The target is an ArnR1-like winged helix-turn-helix domain-containing protein from a Candidatus Bathyarchaeota archaeon: MYTINISSFISGFLARSFKYRDRTTIVTDILKSISNSPFGKKKTQIMQSANLNYTQANRYIKLLIMNGFILITDTETYKITTKGLRFLQTVEQQKIRTRLM

The starting design is a minibinder of 94 residues: SLQEDYEIRIFLVKFKIGDIKDNIQSVLNDVRARMDAKGKNGDGLSDAEAAALMTPAERLEYDQLQKNLAKQQALLKRLKARLAEVIAAIKAAQ

The predicted pose of the binder on its target:
């Protein structure tokens, strides 16, 4: 029988959790960035404000459009939808309740 | 709307599943890196081979991640079923 090192387990878990920005945080950063602009933001503005590379931006923007959280305008800017705002409210309520980062 | 609420929850659960899968891969890759440092071809290990070489601390973390994954996958299945019921009810009322 071997002893589980609880301190080592907790340290490994915390380091892994802080190593990369999780998917929900990335989407929240994107939606918050877009919501701050009433006329919408261009992809490059979203990349800068949400700290995304080109591959991440294309992947997440496609997913957000497909799920109805954002839409693209005639001038190739992205605007948040009412469904996207409801998503932000849901995530913010969960953060307050859990107190986890 | 009720439909939108389920869609938002499904999106969040799908993202959580992706994050858990990434963390499982990260634990396995820690094992591979440790074996490479010992000159034992860690990069060539399959997931099953890497899982067999875990430390007790890594095993505990891996087992917890697998439990959480199964929990989220079960939740996703239930949410998808409830969304289908909501959509059918909306169609029946039209």
């Amino acid at each position: 029988m071997y002893t589980i090192n609880i301190s080592s387990f907790i340290s490994g878990f915390l380091a892994r959790s802080f190593k990369y920005r999780d998917r929900t945080t990335i989407v929240t950063d994107i939606l918050k960035s877009i919501s701050n602009s009433p006329f919408g933001k261009k992809k490059t503005q979203i990349m800068q404000s949400a700290n995304l590379n080109y591959t991440q931006a294309n992947r997440y923007i496609k997913l957000l459009i497909m799920n109805g959280f954002i839409l693209i305008t005639d001038t190739e800017t992205y605007k948040i939808t009412t469904k996207g705002l409801r998503f932000l409210q849901t995530v913010e309520q969960q953060k307050i309740r859990t107190r986890l980062m | 709307s009720l439909q939108e609420d389920y869609e938002i929850r499904i999106f969040l659960v799908k993202f959580k599943i992706g994050d858990i899968k990434d963390n499982i891969q990260s634990v396995l890759n820690d094992v591979r890196a440790r074996m490479d440092a010992k000159g034992k071809n860690g990069d060539g290990l399959s997931d099953a081979e890497a899982a067999a070489l875990m430390t007790p601390a890594e095993r505990l973390e891996y087992d917890q991640l697998q439990k959480n994954l199964a929990k989220q996958q079960a939740l996703l299945k239930r949410l998808k079923a409830r969304l289908a019921e909501v959509i059918a009810a909306i169609k029946a009322a039209q």

The site is mostly helical. It combines a hydrophobic patch, around the target's Val27, Leu63, Phe69 and Phe87, with the positive charges of its Arg16, Arg23, Lys83 and Arg86. The binder's first helix makes most of the contacts, with some help from its third.

All structures and effects on binding here are computed, and none is measured by experiment. Each step mutates the best binder so far, called the template.

What happens with Phe15→Tyr, where the first helix rests a ring against the target's Arg23, Val27, Tyr60 and Leu63? Computed binding goes down, and Phe15 stays. Tyrosine keeps only Arg23 and Leu63, and the backbone of binder Gly18 loses its hydrogen bond to Arg23. There may be too little room for a ring lengthened by a hydroxyl.

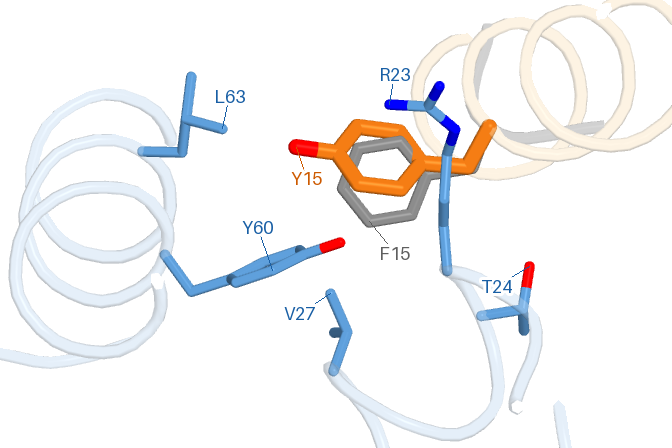
Phe15→Tyr, with the old side chain in gray, the new one in orange, and target Arg23, Thr24, Val27, Tyr60 and Leu63 in blue. The close-ups each come from a single predicted structure, whose polar contacts are dashed; the description keeps to bonds found in a majority of the models.

How about Leu12→Ile + Asp19→Ser + Leu60→Glu? Leu12 touches target Phe87 and Val91, Asp19 forms a salt bridge with target Arg23, and Leu60, in the third helix, meets target Phe9. This step comes out far behind in the prediction. Ile12 keeps its neighbors and adds target Thr90, but Ser19 retains only a hydrogen bond to the Arg23 backbone, and Glu60 leaves Phe9. The lost charge pair and hydrophobic contact are plausible causes, though their effects cannot be separated.

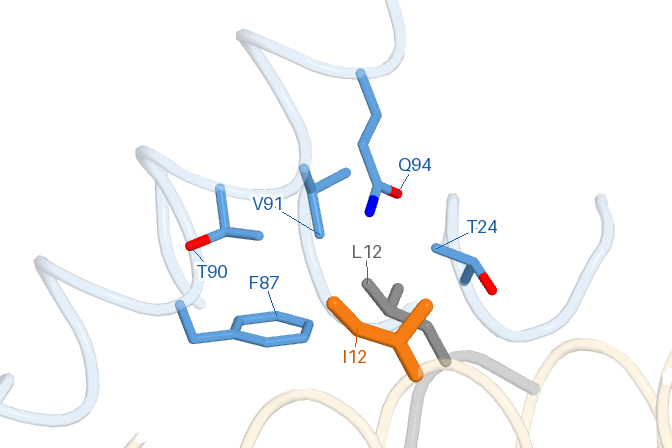
Leu12→Ile beside target Phe87, Thr90 and Val91.

Does Asn68→Asp matter, at a third-helix position with no lasting target contact? The prediction is essentially unchanged. Aspartate finds no partner either, so its charge is probably too remote to help.

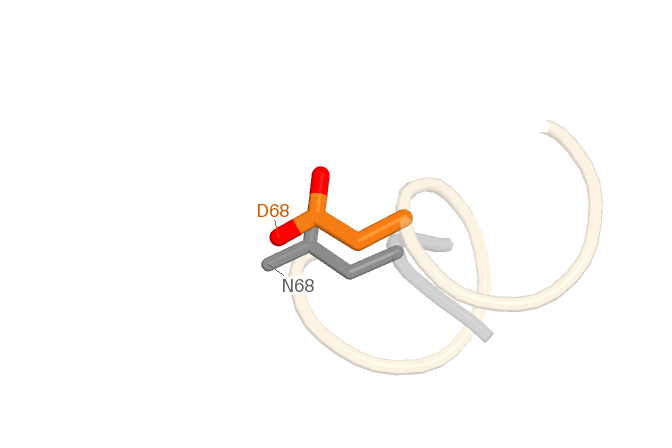
Asn68→Asp, with no target residue near enough to show.

What does Glu4→Trp do, where the glutamate lies against target Lys83 and pairs with Arg86? Computed binding goes up, and this becomes the template. Tryptophan spreads over the target's Lys83, Arg86 and Phe87 and hydrogen-bonds to Thr90. Its broad ring seems to outweigh the loss of the salt bridges from binder Glu4, Asp5 and Glu7.

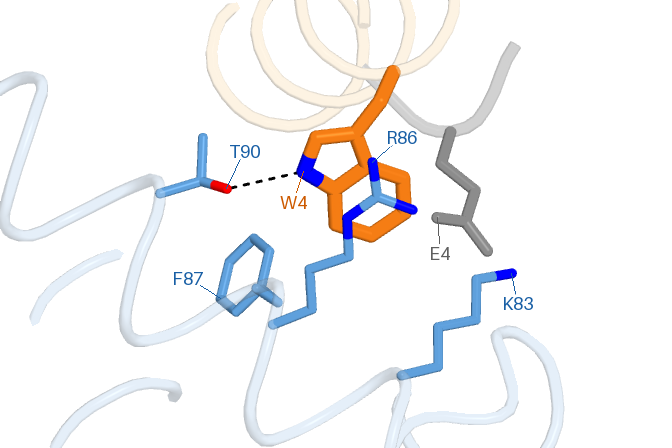
Glu4→Trp among target Lys83, Arg86, Phe87 and Thr90.

And Phe15→Asn, replacing a ring that now touches target Arg23, Thr24, Val27 and Leu63? It comes out ahead in the prediction and is carried forward. Asparagine stays against Arg23 and hydrogen-bonds to Thr24, while binder Phe11 takes over Val27 and Leu63. A compact amide probably suits the threonine's polar surroundings better than a ring. The binder's Gly18 hydrogen bond disappears here too, so that loss alone is unlikely to explain the tyrosine result.

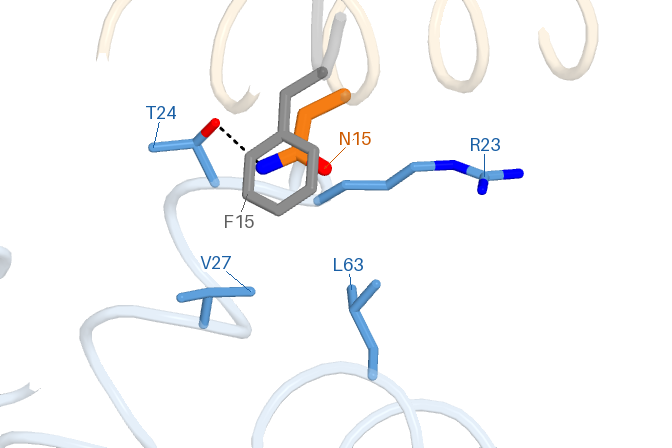
Phe15→Asn with target Arg23, Thr24, Val27 and Leu63.

What follows from Ser26→Asp, farther along the first helix, where serine hydrogen-bonds to target Arg16? Computed binding holds about level, and the template keeps serine. Aspartate rests against Arg16 without forming a salt bridge, apparently trading one modest contact for another.

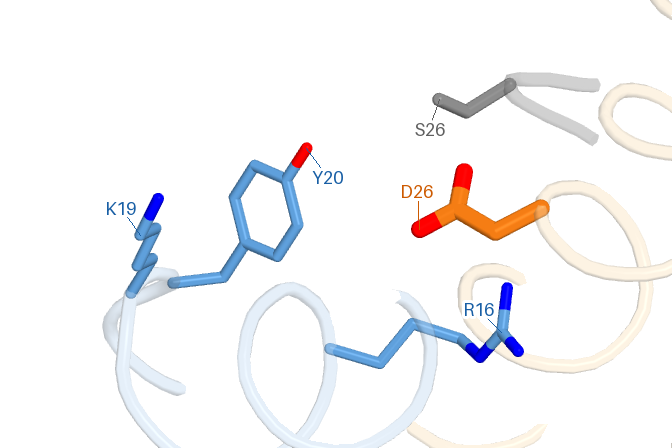
Ser26→Asp near target Arg16, Lys19 and Tyr20.

How does Asn23→Asp fare, a turn away, where asparagine also leans on target Arg16? The prediction hardly moves, so Asn23 remains. Aspartate keeps the same contact, again without a salt bridge. Placing an acid near an arginine does not ensure that they pair.

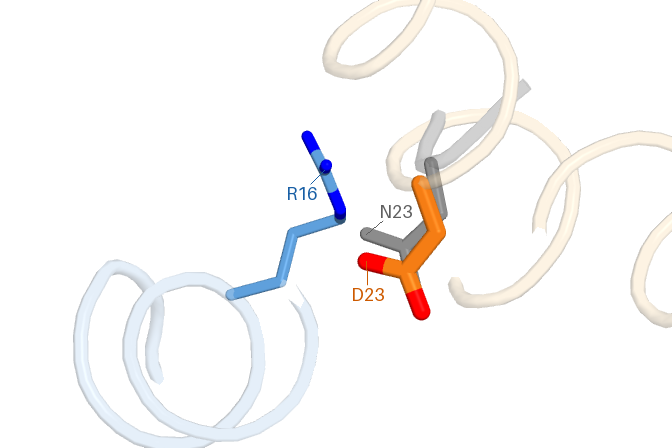
Asn23→Asp next to target Arg16.

What of Leu60→Ser, shortening a side chain that touches target Ile4 and Phe9? Predicted binding stays about where it is, and leucine is retained. Serine only grazes Ile4, which suggests that this hydrophobic contact contributes little.

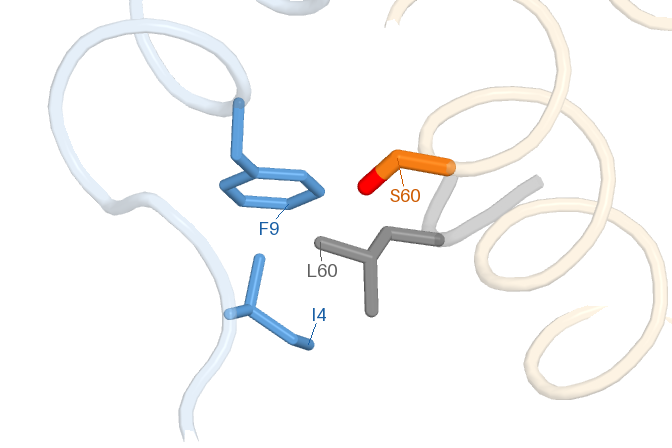
Leu60→Ser with target Ile4 and Phe9.

Where does Trp4→Glu + Ser26→Asp + Lys91→Arg land? Trp4 contacts target Lys83, Arg86, Phe87 and Thr90, Ser26 hydrogen-bonds to target Arg16, and Lys91, in the third helix, has no regular partner on the target. The combination comes out ahead in the prediction and becomes the template. Glu4 lies against Lys83, binder Asp5 and Glu7 regain their salt bridges, and binder Ile8 returns to target Phe69. Asp26 just brushes the target's Arg16, Lys19 and Tyr20, while Arg91 stays out of contact. The contacts do not readily explain the gain: as single mutations, tryptophan improves on glutamate and Asp26 is neutral, so the credit belongs to the set.

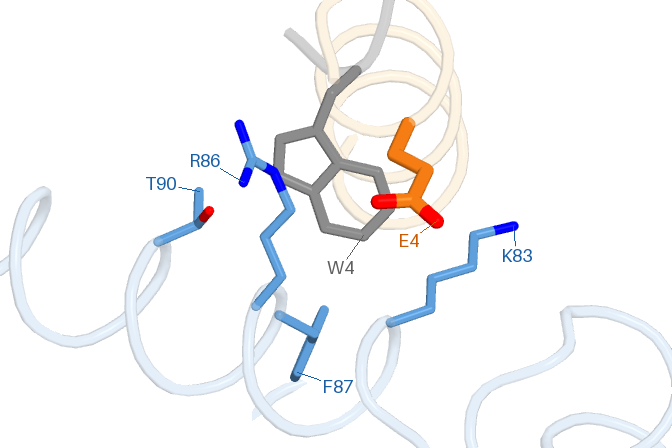
Trp4→Glu among target Lys83, Arg86, Phe87 and Thr90.

Does reversing a charge with Lys80→Glu register, at a third-helix position off the interface? Computed binding is much the same, and the template stands. Glutamate, like lysine, makes no stable contact with the target.

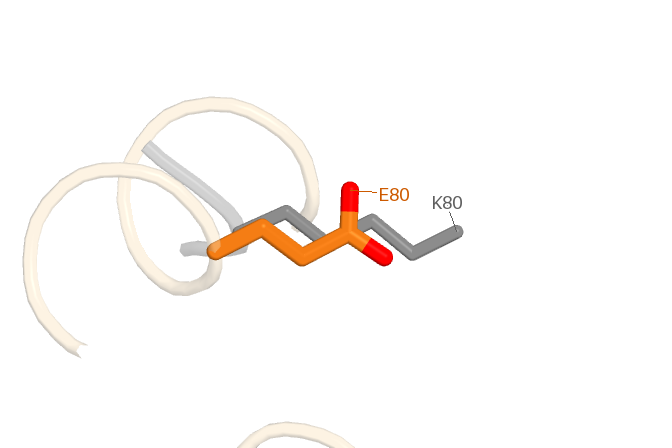
Lys80→Glu, with no target residue within drawing range.

What comes of Asn15→Ser, where the amide touches target Arg23 and hydrogen-bonds to Thr24? The mutant comes out behind in the prediction. Serine still meets Arg23 but loses the bond to Thr24, probably because it is too short. Polarity alone seems insufficient without the reach.

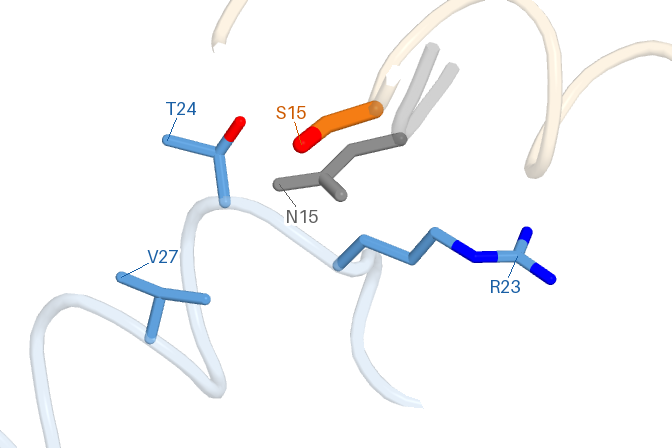
Asn15→Ser beside target Arg23, Thr24 and Val27.

What about Glu4→Asp + Leu12→Ala + Val27→Leu? On the binder, Glu4 touches target Lys83, Leu12 sits against target Thr24 and Phe87, and Val27 meets target Arg16. Computed binding goes down sharply. Asp4 gains a salt bridge to target Arg86, but Ala12 scarcely reaches Phe87, Leu27 loses Arg16, and binder Asn15 lets go of Thr24. A gap left by Leu12 is a likely contributor, although this step does not isolate it.

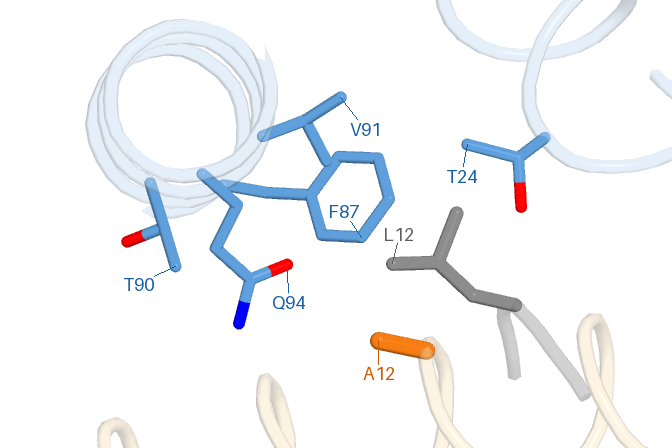
Leu12→Ala with target Thr24, Phe87, Thr90 and Val91.

How does the binder respond to Val27→Glu, replacing the valine that touches target Arg16? There is little change in predicted binding, and valine stays. Glutamate makes no lasting contact, even with an arginine nearby, so the valine's contact appears dispensable.

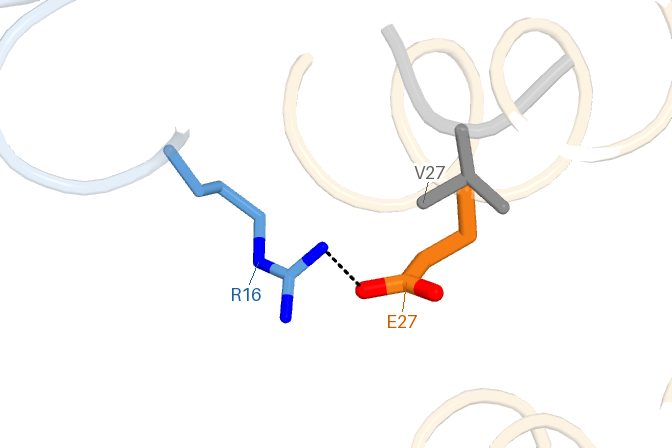
Binder Val27→Glu near target Arg16.

What is the effect of Asp5→His + Ile8→Asp + Glu61→Gln? Asp5 pairs with target Arg86, Ile8 nestles among target Phe69, Arg86, Phe87 and Thr90, and Glu61 reaches from the third helix to pair with target Arg16. In the prediction, this step comes out behind. His5 has no partner, Asp8 keeps only Phe87, and Gln61 offers Arg16 a hydrogen bond in place of a salt bridge. Putting a charge against aromatic rings is probably costly, but the lost charge pairs may matter as well.

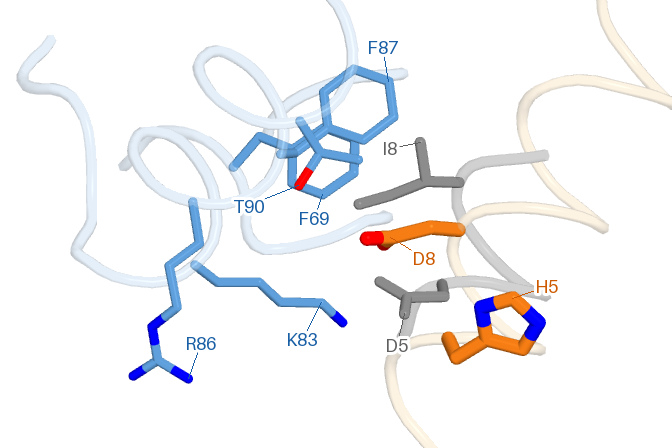
Ile8→Asp + Asp5→His with target Phe69, Lys83, Arg86, Phe87 and Thr90.

And Leu60→Phe, given that leucine has no persistent target contact in this template? The prediction is close to a tie, and leucine remains. The new ring reaches target Phe9, but as with serine, the result suggests that this patch counts for little.

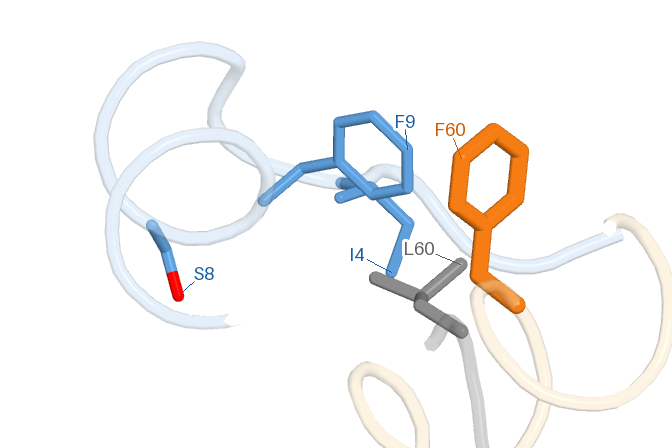
Leu60→Phe beside target Ile4, Ser8 and Phe9.

What happens with Phe11→Val, where the ring spans target Val27, Leu63, Asn67, Phe69 and Phe87? Computed binding barely shifts, and the template keeps Phe11. Valine holds on to Asn67, Phe69 and Phe87, which may be enough. A new salt bridge from binder Glu4 to target Arg86 and a backbone hydrogen bond from binder Asp26 to target Arg16 could also offset the lost surface.

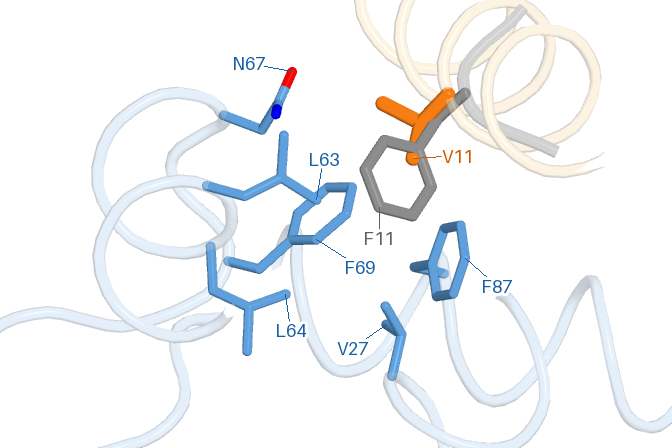
Phe11→Val with target Val27, Leu63, Asn67, Phe69 and Phe87.

Does Ala57→Val make a difference, where the third helix just skims target Ser8? Predicted binding is about equal, so the mutation is not kept. Valine reaches target Phe9, another sign that contact there earns little.

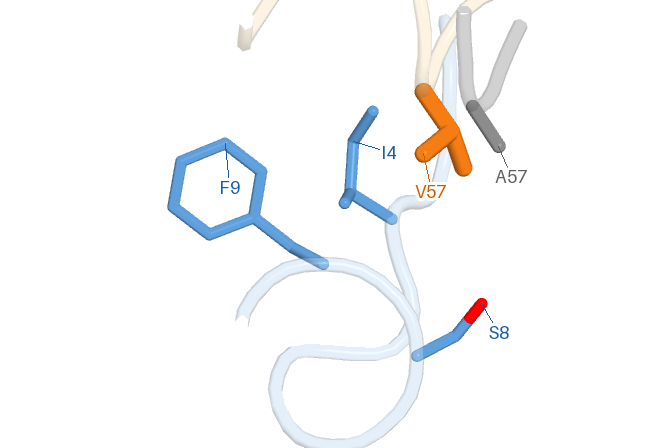
Ala57→Val near target Ile4, Ser8 and Phe9.

How does Phe11→Leu + Asp30→Tyr + Gln64→Gly turn out? Phe11 covers the hydrophobic patch and target Asn67, Asp30 pairs with target Arg16, and Gln64 has no regular target contact. Computed binding goes down. The binder shifts on the target, Leu11 loses target Val27 and Asn67, Tyr30 meets target Phe9, and the salt bridges to Arg16 from binder Asp30 and Glu61 vanish. Since valine is tolerated at position 11, the lost charge pairs are the likelier cause, and glycine may also loosen the third helix.

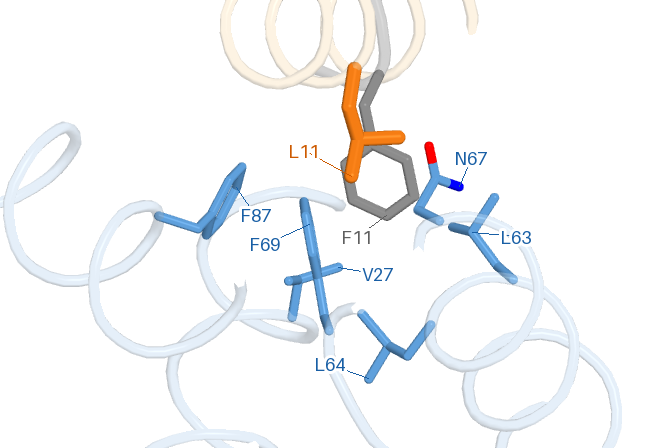
Phe11→Leu with target Val27, Leu63, Asn67, Phe69 and Phe87.

The best design overall carries Phe15→Asn + Ser26→Asp + Lys91→Arg, with position 4 back at glutamate, and comes out far ahead of the start in the prediction: SLQEDYEIRIFLVKNKIGDIKDNIQDVLNDVRARMDAKGKNGDGLSDAEAAALMTPAERLEYDQLQKNLAKQQALLKRLKARLAEVIAAIRAAQ

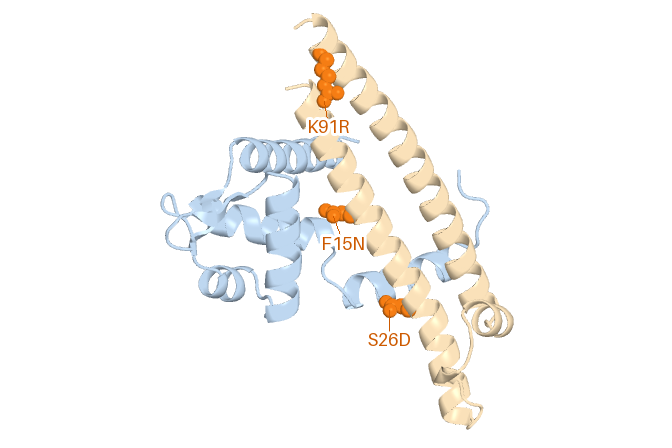
The final complex, with the target in pale blue, the binder in pale orange, and side chains that differ from the start as orange spheres.

So what does this target want from a binder? The predictions favor a helix that lays hydrophobic side chains around the target's Phe69 and Phe87, here the binder's Ile8, Phe11 and Leu12, with valine an acceptable substitute at 11. At binder position 15 they favor asparagine, compact and polar yet long enough to hydrogen-bond to target Thr24. Around this core they favor acids that actually pair with the target's basic residues: Asp5 with Arg86, Glu7 with Lys83, Asp19 and Asp22 with Arg23, and Asp30 and Glu61 with Arg16. Binder position 4 can take tryptophan or glutamate, depending on the rest of the sequence.

The predictions disfavor tyrosine or serine at position 15. They also disfavor designs that put a charge at 8, shrink 12 or remove the paired acids at 5, 19, 30 or 61, though that evidence comes from combined mutations. Extra bulk against target Phe9, or an unpaired acid added on its own, brings little computed benefit.